# A Helical Minibinder Against an ECF Sigma Factor

A phenylalanine at the end of a helix, flanked by arginine and glutamate, marked the site on the target, an ECF-subfamily RNA polymerase sigma-70 factor from Cytophagales. All structures and binding outcomes described here were computed, and none was measured.

Target sequence: MLDNQVNLLVKRIINKEKEAFEIVFNEYYKALCNYAFRFLDEYEEAEEIVQDVFVKFWEKCDTIAEDSSLKSYLYRSVHNTCLNHIKHLKVRDSYRQHIIDQMEHAEEANYEGDEGKNIQAEIYKAIDELPPQCKKIFKLSRFEGLKYQEIADHMGLSIKTIEVQMGKALRVLRESLKEFKR

Starting binder: DDDDDDRIDVLLDAFALFQRALAEVPPDDPPLYRKINSAFSRFLNNLDGDPEEAARRFQRDLAEILREARQ

Modelled complex:
């Protein structure tokens, strides 16, 4: 979406045109959810944060400077809402601070690199679209580094079931990512 | 088709290594975070050429980055 088209959409949204809001929502919703999901454990948390950001955007859009980038505004809003959410998590202080520091360093790269680094977003999207059991097992194995027996113990499943679900997850991911980058 | 599957498998393996390395970054070491991020970006830029070589290079870069961080 070209920057001048986005600026016109913002003006229409300030005038409460629902169609312009829907264009912005459809353009950014998934990307913003994927961004938030990088710092959160559950995609549903990311969706809730992004939905809250869009509700507030609709209510307060007349406070946005007209020469401001809509993309930067939305990503900053999601970033700040995630940050507040993480600060209130009941986790160890060192772990919470690590996530906060990761978010601070990602802010500079993600705002400018989101379009140029679509591969990371596509991988997150493909993982999220996995069937729920496949997704959980895949993330525990690959992101948390648990061995298959540890996953089996955690979920109350057999090792054979973990192996089958990982095989299914990989087949689905290969299919989803075949069109990645030409 | 088999080459596409191999490329995607390489990508997924590298992405998992990248995510685990990021999870190990100490809260007070932003330069380490940036080095790991840059190494993965270089991997992505080279993935279309020779994926196996790109992955070997990423693994070497990551190992060196983490080894230097222990000093």
């Amino acid at each position: 979406m070209l920057d001048n088209q986005v600026n016109l959409l913002v003006k229409r949204i300030i005038n409460k045109e629902k169609e312009a809001f829907e264009i912005v929502f459809n353009e950014y919703y998934k990307a913003l959810c994927n961004y938030a999901f990088r710092f959160l454990d559950e995609y549903e948390e990311a969706e809730e944060i992004v939905q809250d950001v869009f509700v507030k955007f609709w209510e307060k859009c007349d406070t946005i400077a007209e020469d401001s980038s809509l993309k930067s505004y939305l990503y900053r809003s999601v970033h700040n809402t995630c940050l507040n959410h993480i600060k209130h998590l009941k986790v160890r202080d060192s772990y919470r601070q690590h996530i906060i520091d990761q978010m601070e360093h990602a802010e500079e790269a993600n705002y400018e690199g989101d379009e140029g680094k679509n591969i990371q977003a596509e991988i997150y999207k493909a993982i999220d679209e996995l069937p729920p059991q496949c997704k959980k097992i895949f993330k525990l194995s690959r992101f948390e580094g648990l061995k298959y027996q540890e996953i089996a113990d955690h979920m109350g499943l057999s090792i054979k079931t973990i192996e089958v679900q990982m095989g299914k997850a990989l087949r689905v991911l290969r299919e989803s990512l075949k069109e990645f980058k030409r | 088709d088999d080459d596409d599957d191999d490329r995607i498998d390489v990508l997924l393996d590298a992405f998992a290594l990248f995510q685990r390395a990021l999870a190990e970054v100490p809260p007070d070491d932003p330069p380490l975070y940036r080095k790991i991020n840059s190494a993965f970006s270089r991997f992505l830029n080279n993935l279309d050429g020779d994926p196996e070589e790109a992955a070997r290079r990423f693994q070497r870069d990551l190992a060196e980055i983490l080894r230097e961080a222990r000093q």

The binder had 71 residues, so higher numbers always denote the target. Its first helix laid Ile8, Leu11, Leu12 and Phe15 against largely hydrophobic target residues, including that phenylalanine, Phe143. Its second helix reached His105, Ile119 and Gln120. Each variant was made from the best design so far.

## The first helix and its neighbors

The first variant combined D13E, at a salt bridge to Arg142, with P30R, at a proline that grazed His105. The pair was predicted to be tolerated, without gain, and was not kept. The binder shifted: Glu13 only brushed Arg142 and Arg30 found no steady partner, while Asp5 and Ile8 reached Lys178, perhaps in compensation.

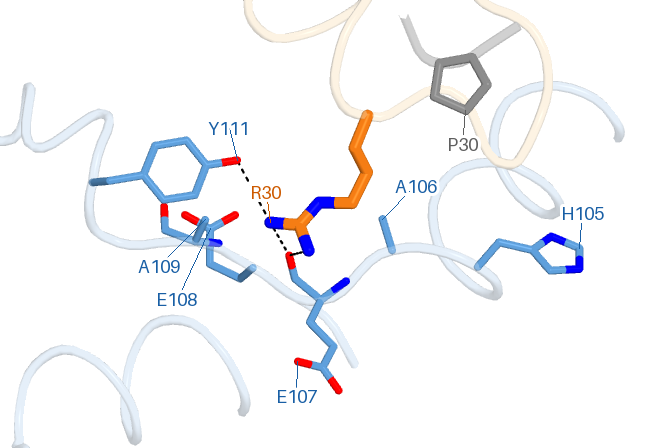
P30R, with the old side chain gray, the new one orange, and target residues including His105 and Glu108 blue. The close-ups each come from a single predicted structure, whose polar contacts are dashed; the discussion ignores those that don't recur across predictions.

D9N neutralized the aspartate paired with Arg174, and D28S altered a loop residue with no steady contact. This variant was predicted to bind more weakly. It could not be placed confidently on the target, plausibly because an amide cannot form a salt bridge.

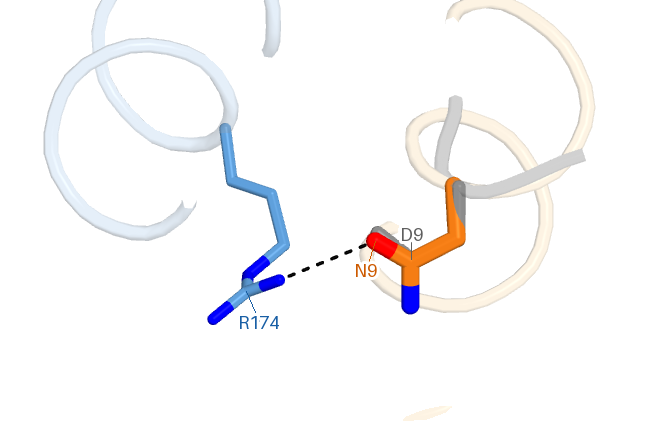
D9N beside target Arg174.

L12K and F15H replaced the leucine against Leu173 and the ring among Ile123, Tyr124 and Phe143, alongside P30I near His105. The combination was computed to be strongly unfavorable. No reliable pose emerged, as might follow from placing charged and polar groups on a hydrophobic surface.

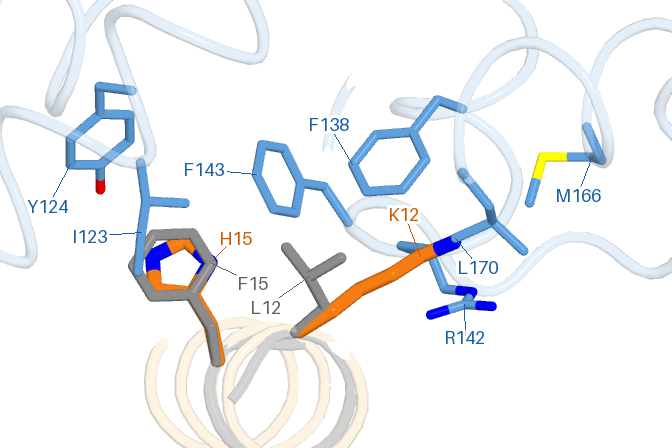
F15H and L12K, overlaid on the earlier pose, with target Ile123, Tyr124, Phe138 and Phe143.

R7A removed a glancing contact with Lys181, I8L reshaped the side chain against Arg174 and Leu177, and L44V shortened the one against Ile119. Predicted binding weakened. The binder's placement was uncertain, but the result suggested that shape might matter as well as hydrophobicity.

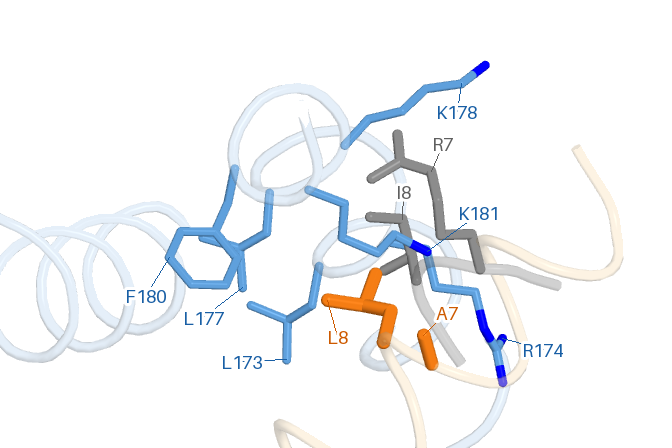
I8L and R7A near target Arg174, Leu177 and Lys181.

A23E changed an alanine that brushed His98, while D28S and S41N changed residues without steady partners. These mutations were computed to be roughly neutral and were set aside. In a shifted pose, Asn41 just reached Gln120 and the other two held no contact, so the new side chains apparently added little.

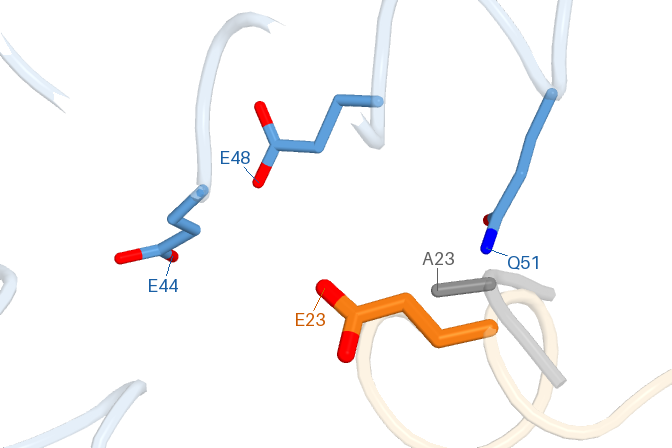
A23E, with the old binder overlaid on the new pose, and target Glu44, Glu48 and Gln51.

D9F, L11R and F40L altered the partners of Arg174, of Ile119 and Ile123, and of Gln120, respectively. Together they were predicted to be severely damaging. No dependable complex was obtained; losing a salt bridge and introducing charge between two isoleucines were both plausible causes.

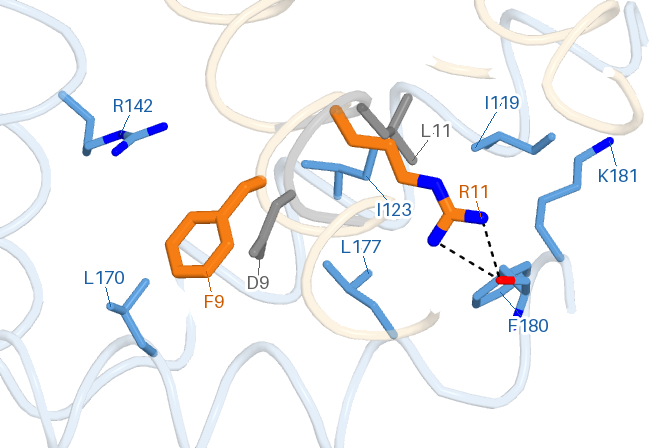
L11R and D9F with target Ile119, Ile123, Arg142 and Leu177.

D9S again changed the partner of Arg174, joined by R20K, at a hydrogen bond to the Arg142 backbone, and L47M, which lacked a steady contact. The outcome was computed to be unfavorable, and the pose was unresolved. Serine lacks aspartate's charge and lysine offers fewer hydrogen-bonding arrangements than arginine, so either could have contributed.

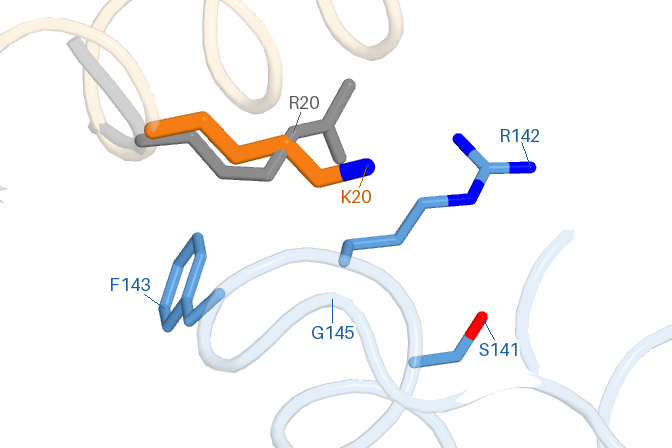
R20K, overlaid on the earlier pose, with target Ser141, Arg142, Phe143 and Gly145.

F15L and F40T removed two aromatic rings, one against Ile123, Tyr124 and Phe143, the other against Gln120. The variant was predicted to bind far more weakly. It had no trustworthy pose, possibly because the smaller side chains left too much surface uncovered.

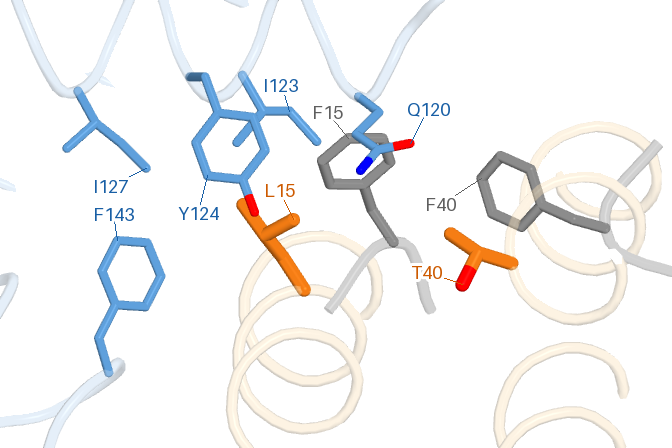
F15L and F40T with target Gln120, Ile123, Tyr124 and Phe143.

D5S and I8D changed two residues resting on Arg174, the latter also on Leu177, and F40Y added a hydroxyl by Gln120. Predicted binding fell sharply. Without a settled pose the cause remained uncertain, although aspartate would poorly replace isoleucine against a leucine.

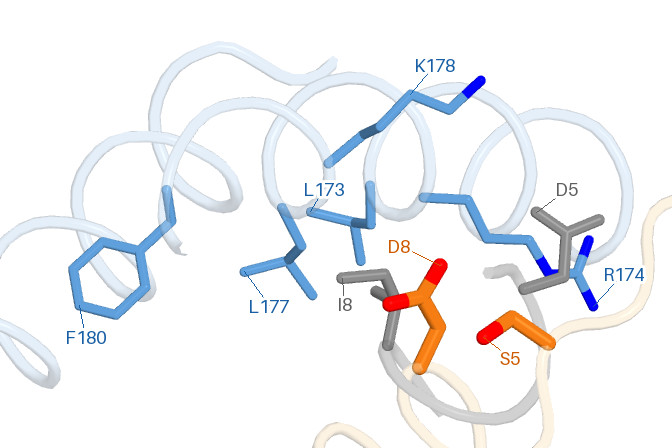
I8D and D5S near target Arg174, Leu177 and Lys178.

L11M and L12E replaced the leucine against Ile119 and Ile123 and its neighbor against Leu173. The pair was computed to be highly unfavorable and gave no reliable arrangement. Both charges at position 12 had now accompanied large losses, suggesting a need for a nonpolar residue, though neither was tested alone.

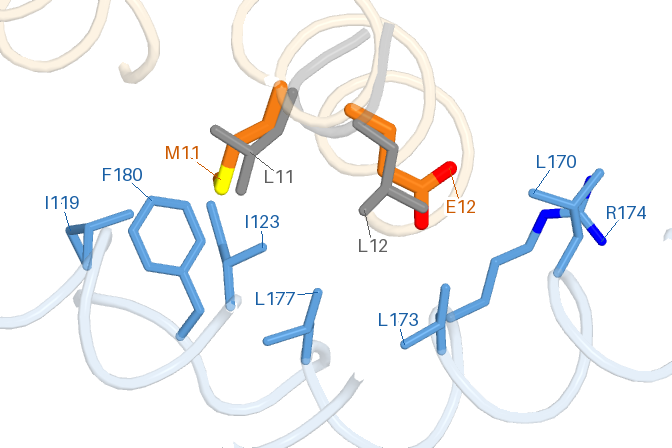
L12E and L11M, overlaid on the earlier pose, with target Ile119, Ile123 and Leu173.

## The rim and the surface around Gln120

D4E lengthened an acid with no steady partner, A16G removed a methyl group resting on Arg142, and P30R again replaced the proline near His105. This variant was predicted to bind much more tightly and became the best design so far. The binder shifted, bringing Glu4 and Ile8 against Lys178, which also formed a salt bridge with Asp5. Arg30 lay against His105, Arg20 reached Gly145, and Gly16 skimmed Arg142 and Phe143. Glycine may have let the helix reseat, but no mutation was isolated, and P30R had brought no gain alongside D13E.

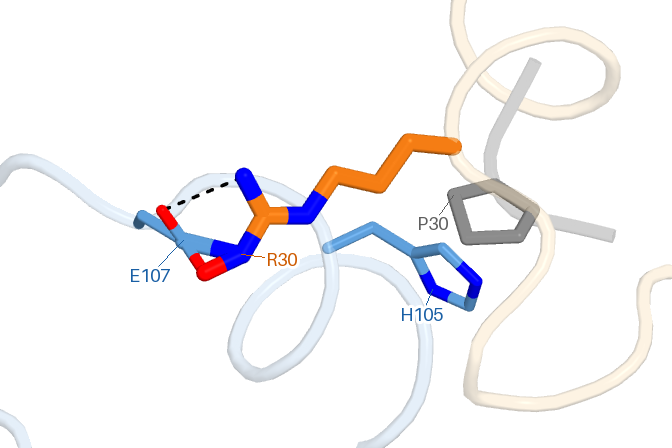
P30R with target His105 and Glu107.

On this new background, P31E and S41N changed two second-helix residues lacking steady contacts. They were predicted to be advantageous, and both were carried forward. Asn41 hydrogen-bonded to Gln120 and Arg20 met Glu144, while Arg30 left His105 and Glu31 remained free. The pairing of amides offered a likely explanation, though it would depend on context, since S41N had earlier appeared in a neutral variant.

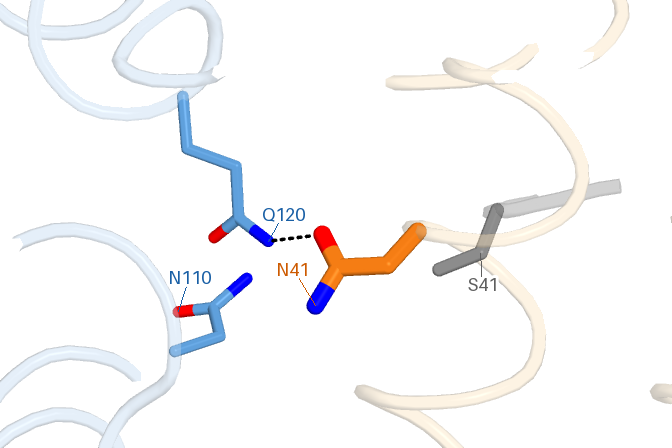
S41N with target Asn110 and Gln120.

Q19W replaced a glutamine hydrogen-bonded to Tyr124, and P27L a proline grazing His79, Glu104 and His105. With them, Y33D removed a tyrosine that lay against Gln102 and His105 and bonded to the Gln102 backbone. The set was predicted to be very damaging. In the altered pose Leu27 met Gln102, but Asp33 had no partner, Trp19 touched Tyr124 and Phe143 without the hydrogen bond, and Asn37 lost its bond to Gln120. Nonpolar contact apparently could not offset these losses.

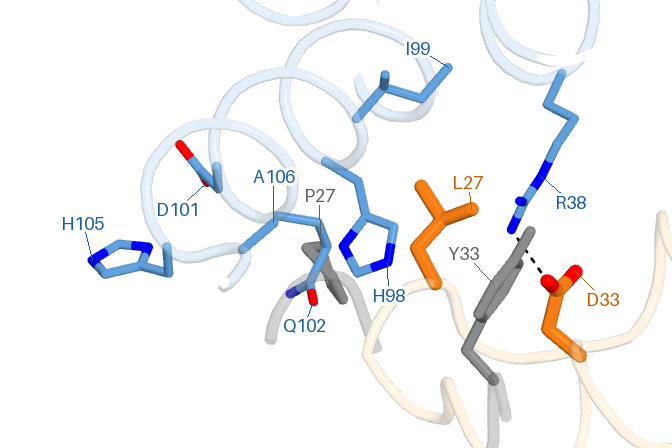
P27L and Y33D near target His98, Gln102 and His105.

F18Y and F40Y added hydroxyls to two rings resting on Gln120. Much weaker binding was predicted. Tyr40 hydrogen-bonded to Gln120, but the binder moved: Tyr18 kept only faint contacts, Asn37 released Gln120, and Phe15 left Ile127. The new bond seemed to come at the expense of the surrounding fit.

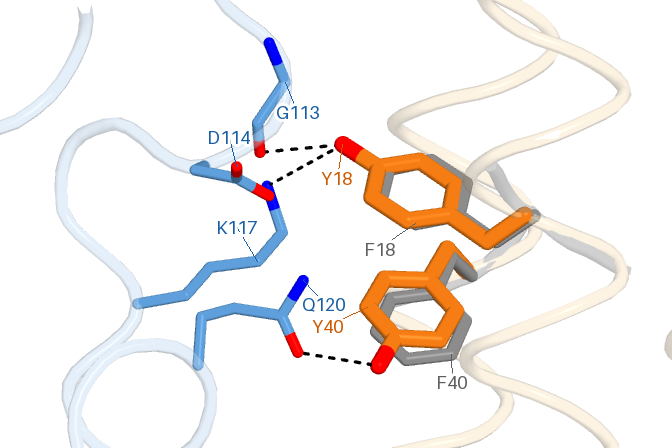
F18Y and F40Y, with the old binder overlaid on the new pose, and target Gly113, Asp114 and Gln120.

## The loops and the hydrophobic center

D9H and D48H replaced the acids paired with Arg174 and Lys181, and L22H the leucine against Gln102. These histidines were computed to be strongly unfavorable. The complex could not be modelled with confidence, and the loss of negative charge opposite basic residues was a probable factor.

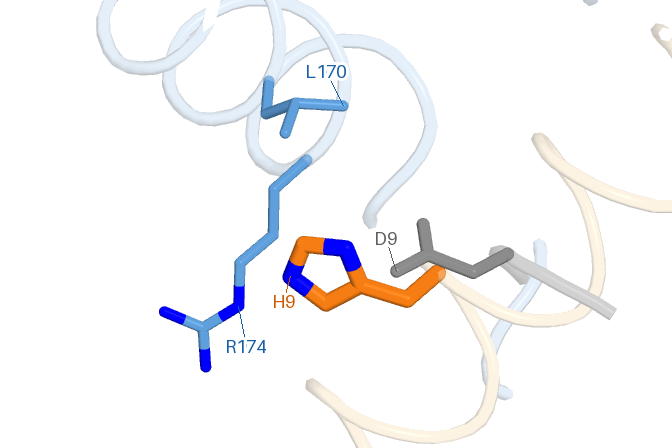
D9H beside target Leu170 and Arg174.

P26K and D29S changed loop residues that only brushed His105. The variant was predicted to bind far more weakly. Neither new residue held a contact, the pose shifted, and Asn37 and Asn41 both lost their hydrogen bonds to Gln120. Local contacts did not explain so large a loss; the loop may have helped position the helices.

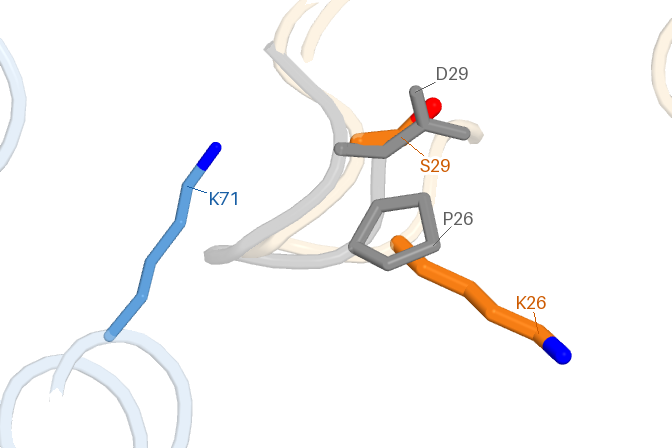
P26K and D29S, with the old binder overlaid on the new pose, and target Lys71.

R7M, near Lys181, accompanied F15L, at the ring contacting Ile123, Tyr124, Ile127 and Phe143, and Y33V, at the partner of Gln102 and His105. The mutations were predicted to be severely damaging and left no convincing pose. As in the earlier F15L variant, two rings disappeared together, so their contributions could not be separated.

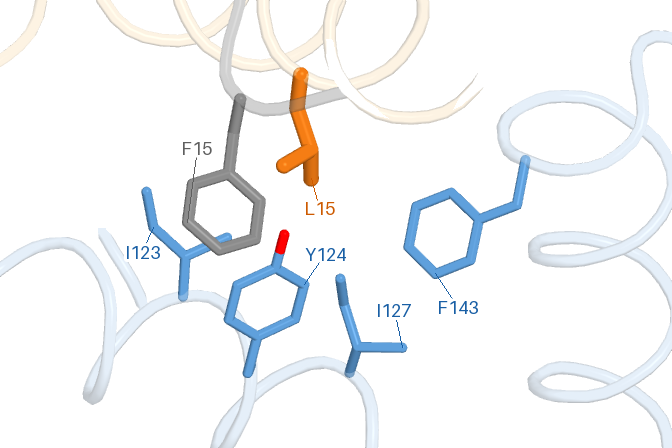
F15L among target Ile123, Tyr124, Ile127 and Phe143.

F15Y added a hydroxyl to that same central ring, while A23G removed a methyl group from against His98. Predicted binding declined. In a shifted pose, Tyr15 retained Ile123, Ile127 and Phe143, but neither it nor Gln19 packed against Tyr124, and Gly23 lost His98. A poorly accommodated hydroxyl or the missing methyl could have been responsible.

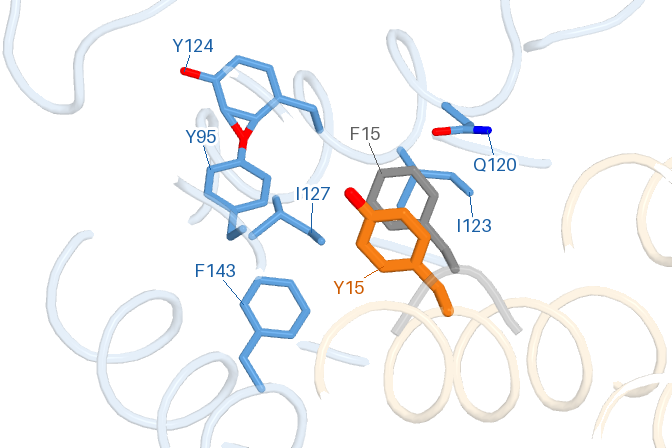
F15Y with target Ile123, Tyr124, Ile127 and Phe143.

## The interface as a whole

The best design overall carried D4E, A16G, P30R, P31E and S41N. Its interface was modelled confidently, with Arg30 against Glu108, and it was predicted to bind much more tightly than the starting design.

Final binder: DDDEDDRIDVLLDAFGLFQRALAEVPPDDRELYRKINSAFNRFLNNLDGDPEEAARRFQRDLAEILREARQ

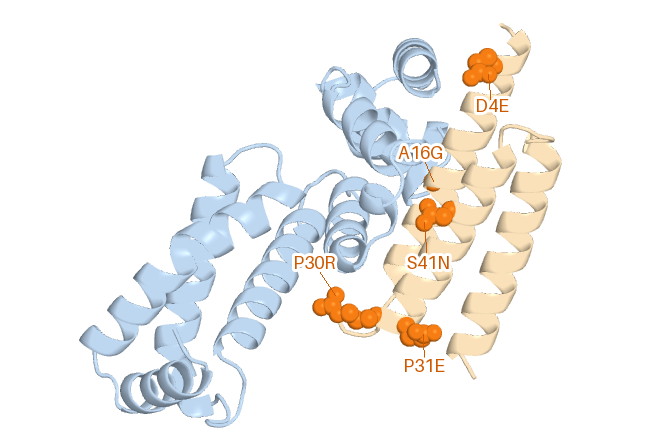
The final complex, with the target pale blue, the binder pale orange, and side chains that differ from the start as orange spheres.

Because mutations always came in groups, preferences at single positions remained inferences. The predictions favored a nonpolar first-helix face of Ile8, Leu11, Leu12 and Phe15, with the phenylalanine among target Ile123, Tyr124, Ile127 and Phe143. Around it they favored acids at binder positions 5, 9, 13 and 48, facing Lys178, Arg174, Arg142 and Lys181, and hydrogen bonds from Gln19, Arg20 and Tyr33. Target Gln120 was best served by phenylalanines at 18 and 40 and asparagines at 37 and 41, and the largest gain came with Glu4, Gly16 and Arg30 together. The predictions disfavored charge on the nonpolar face, shrinking the aromatic residues, hydroxylating the phenylalanines, removing the acid at position 9, and replacing loop residues Pro26 and Asp29 together.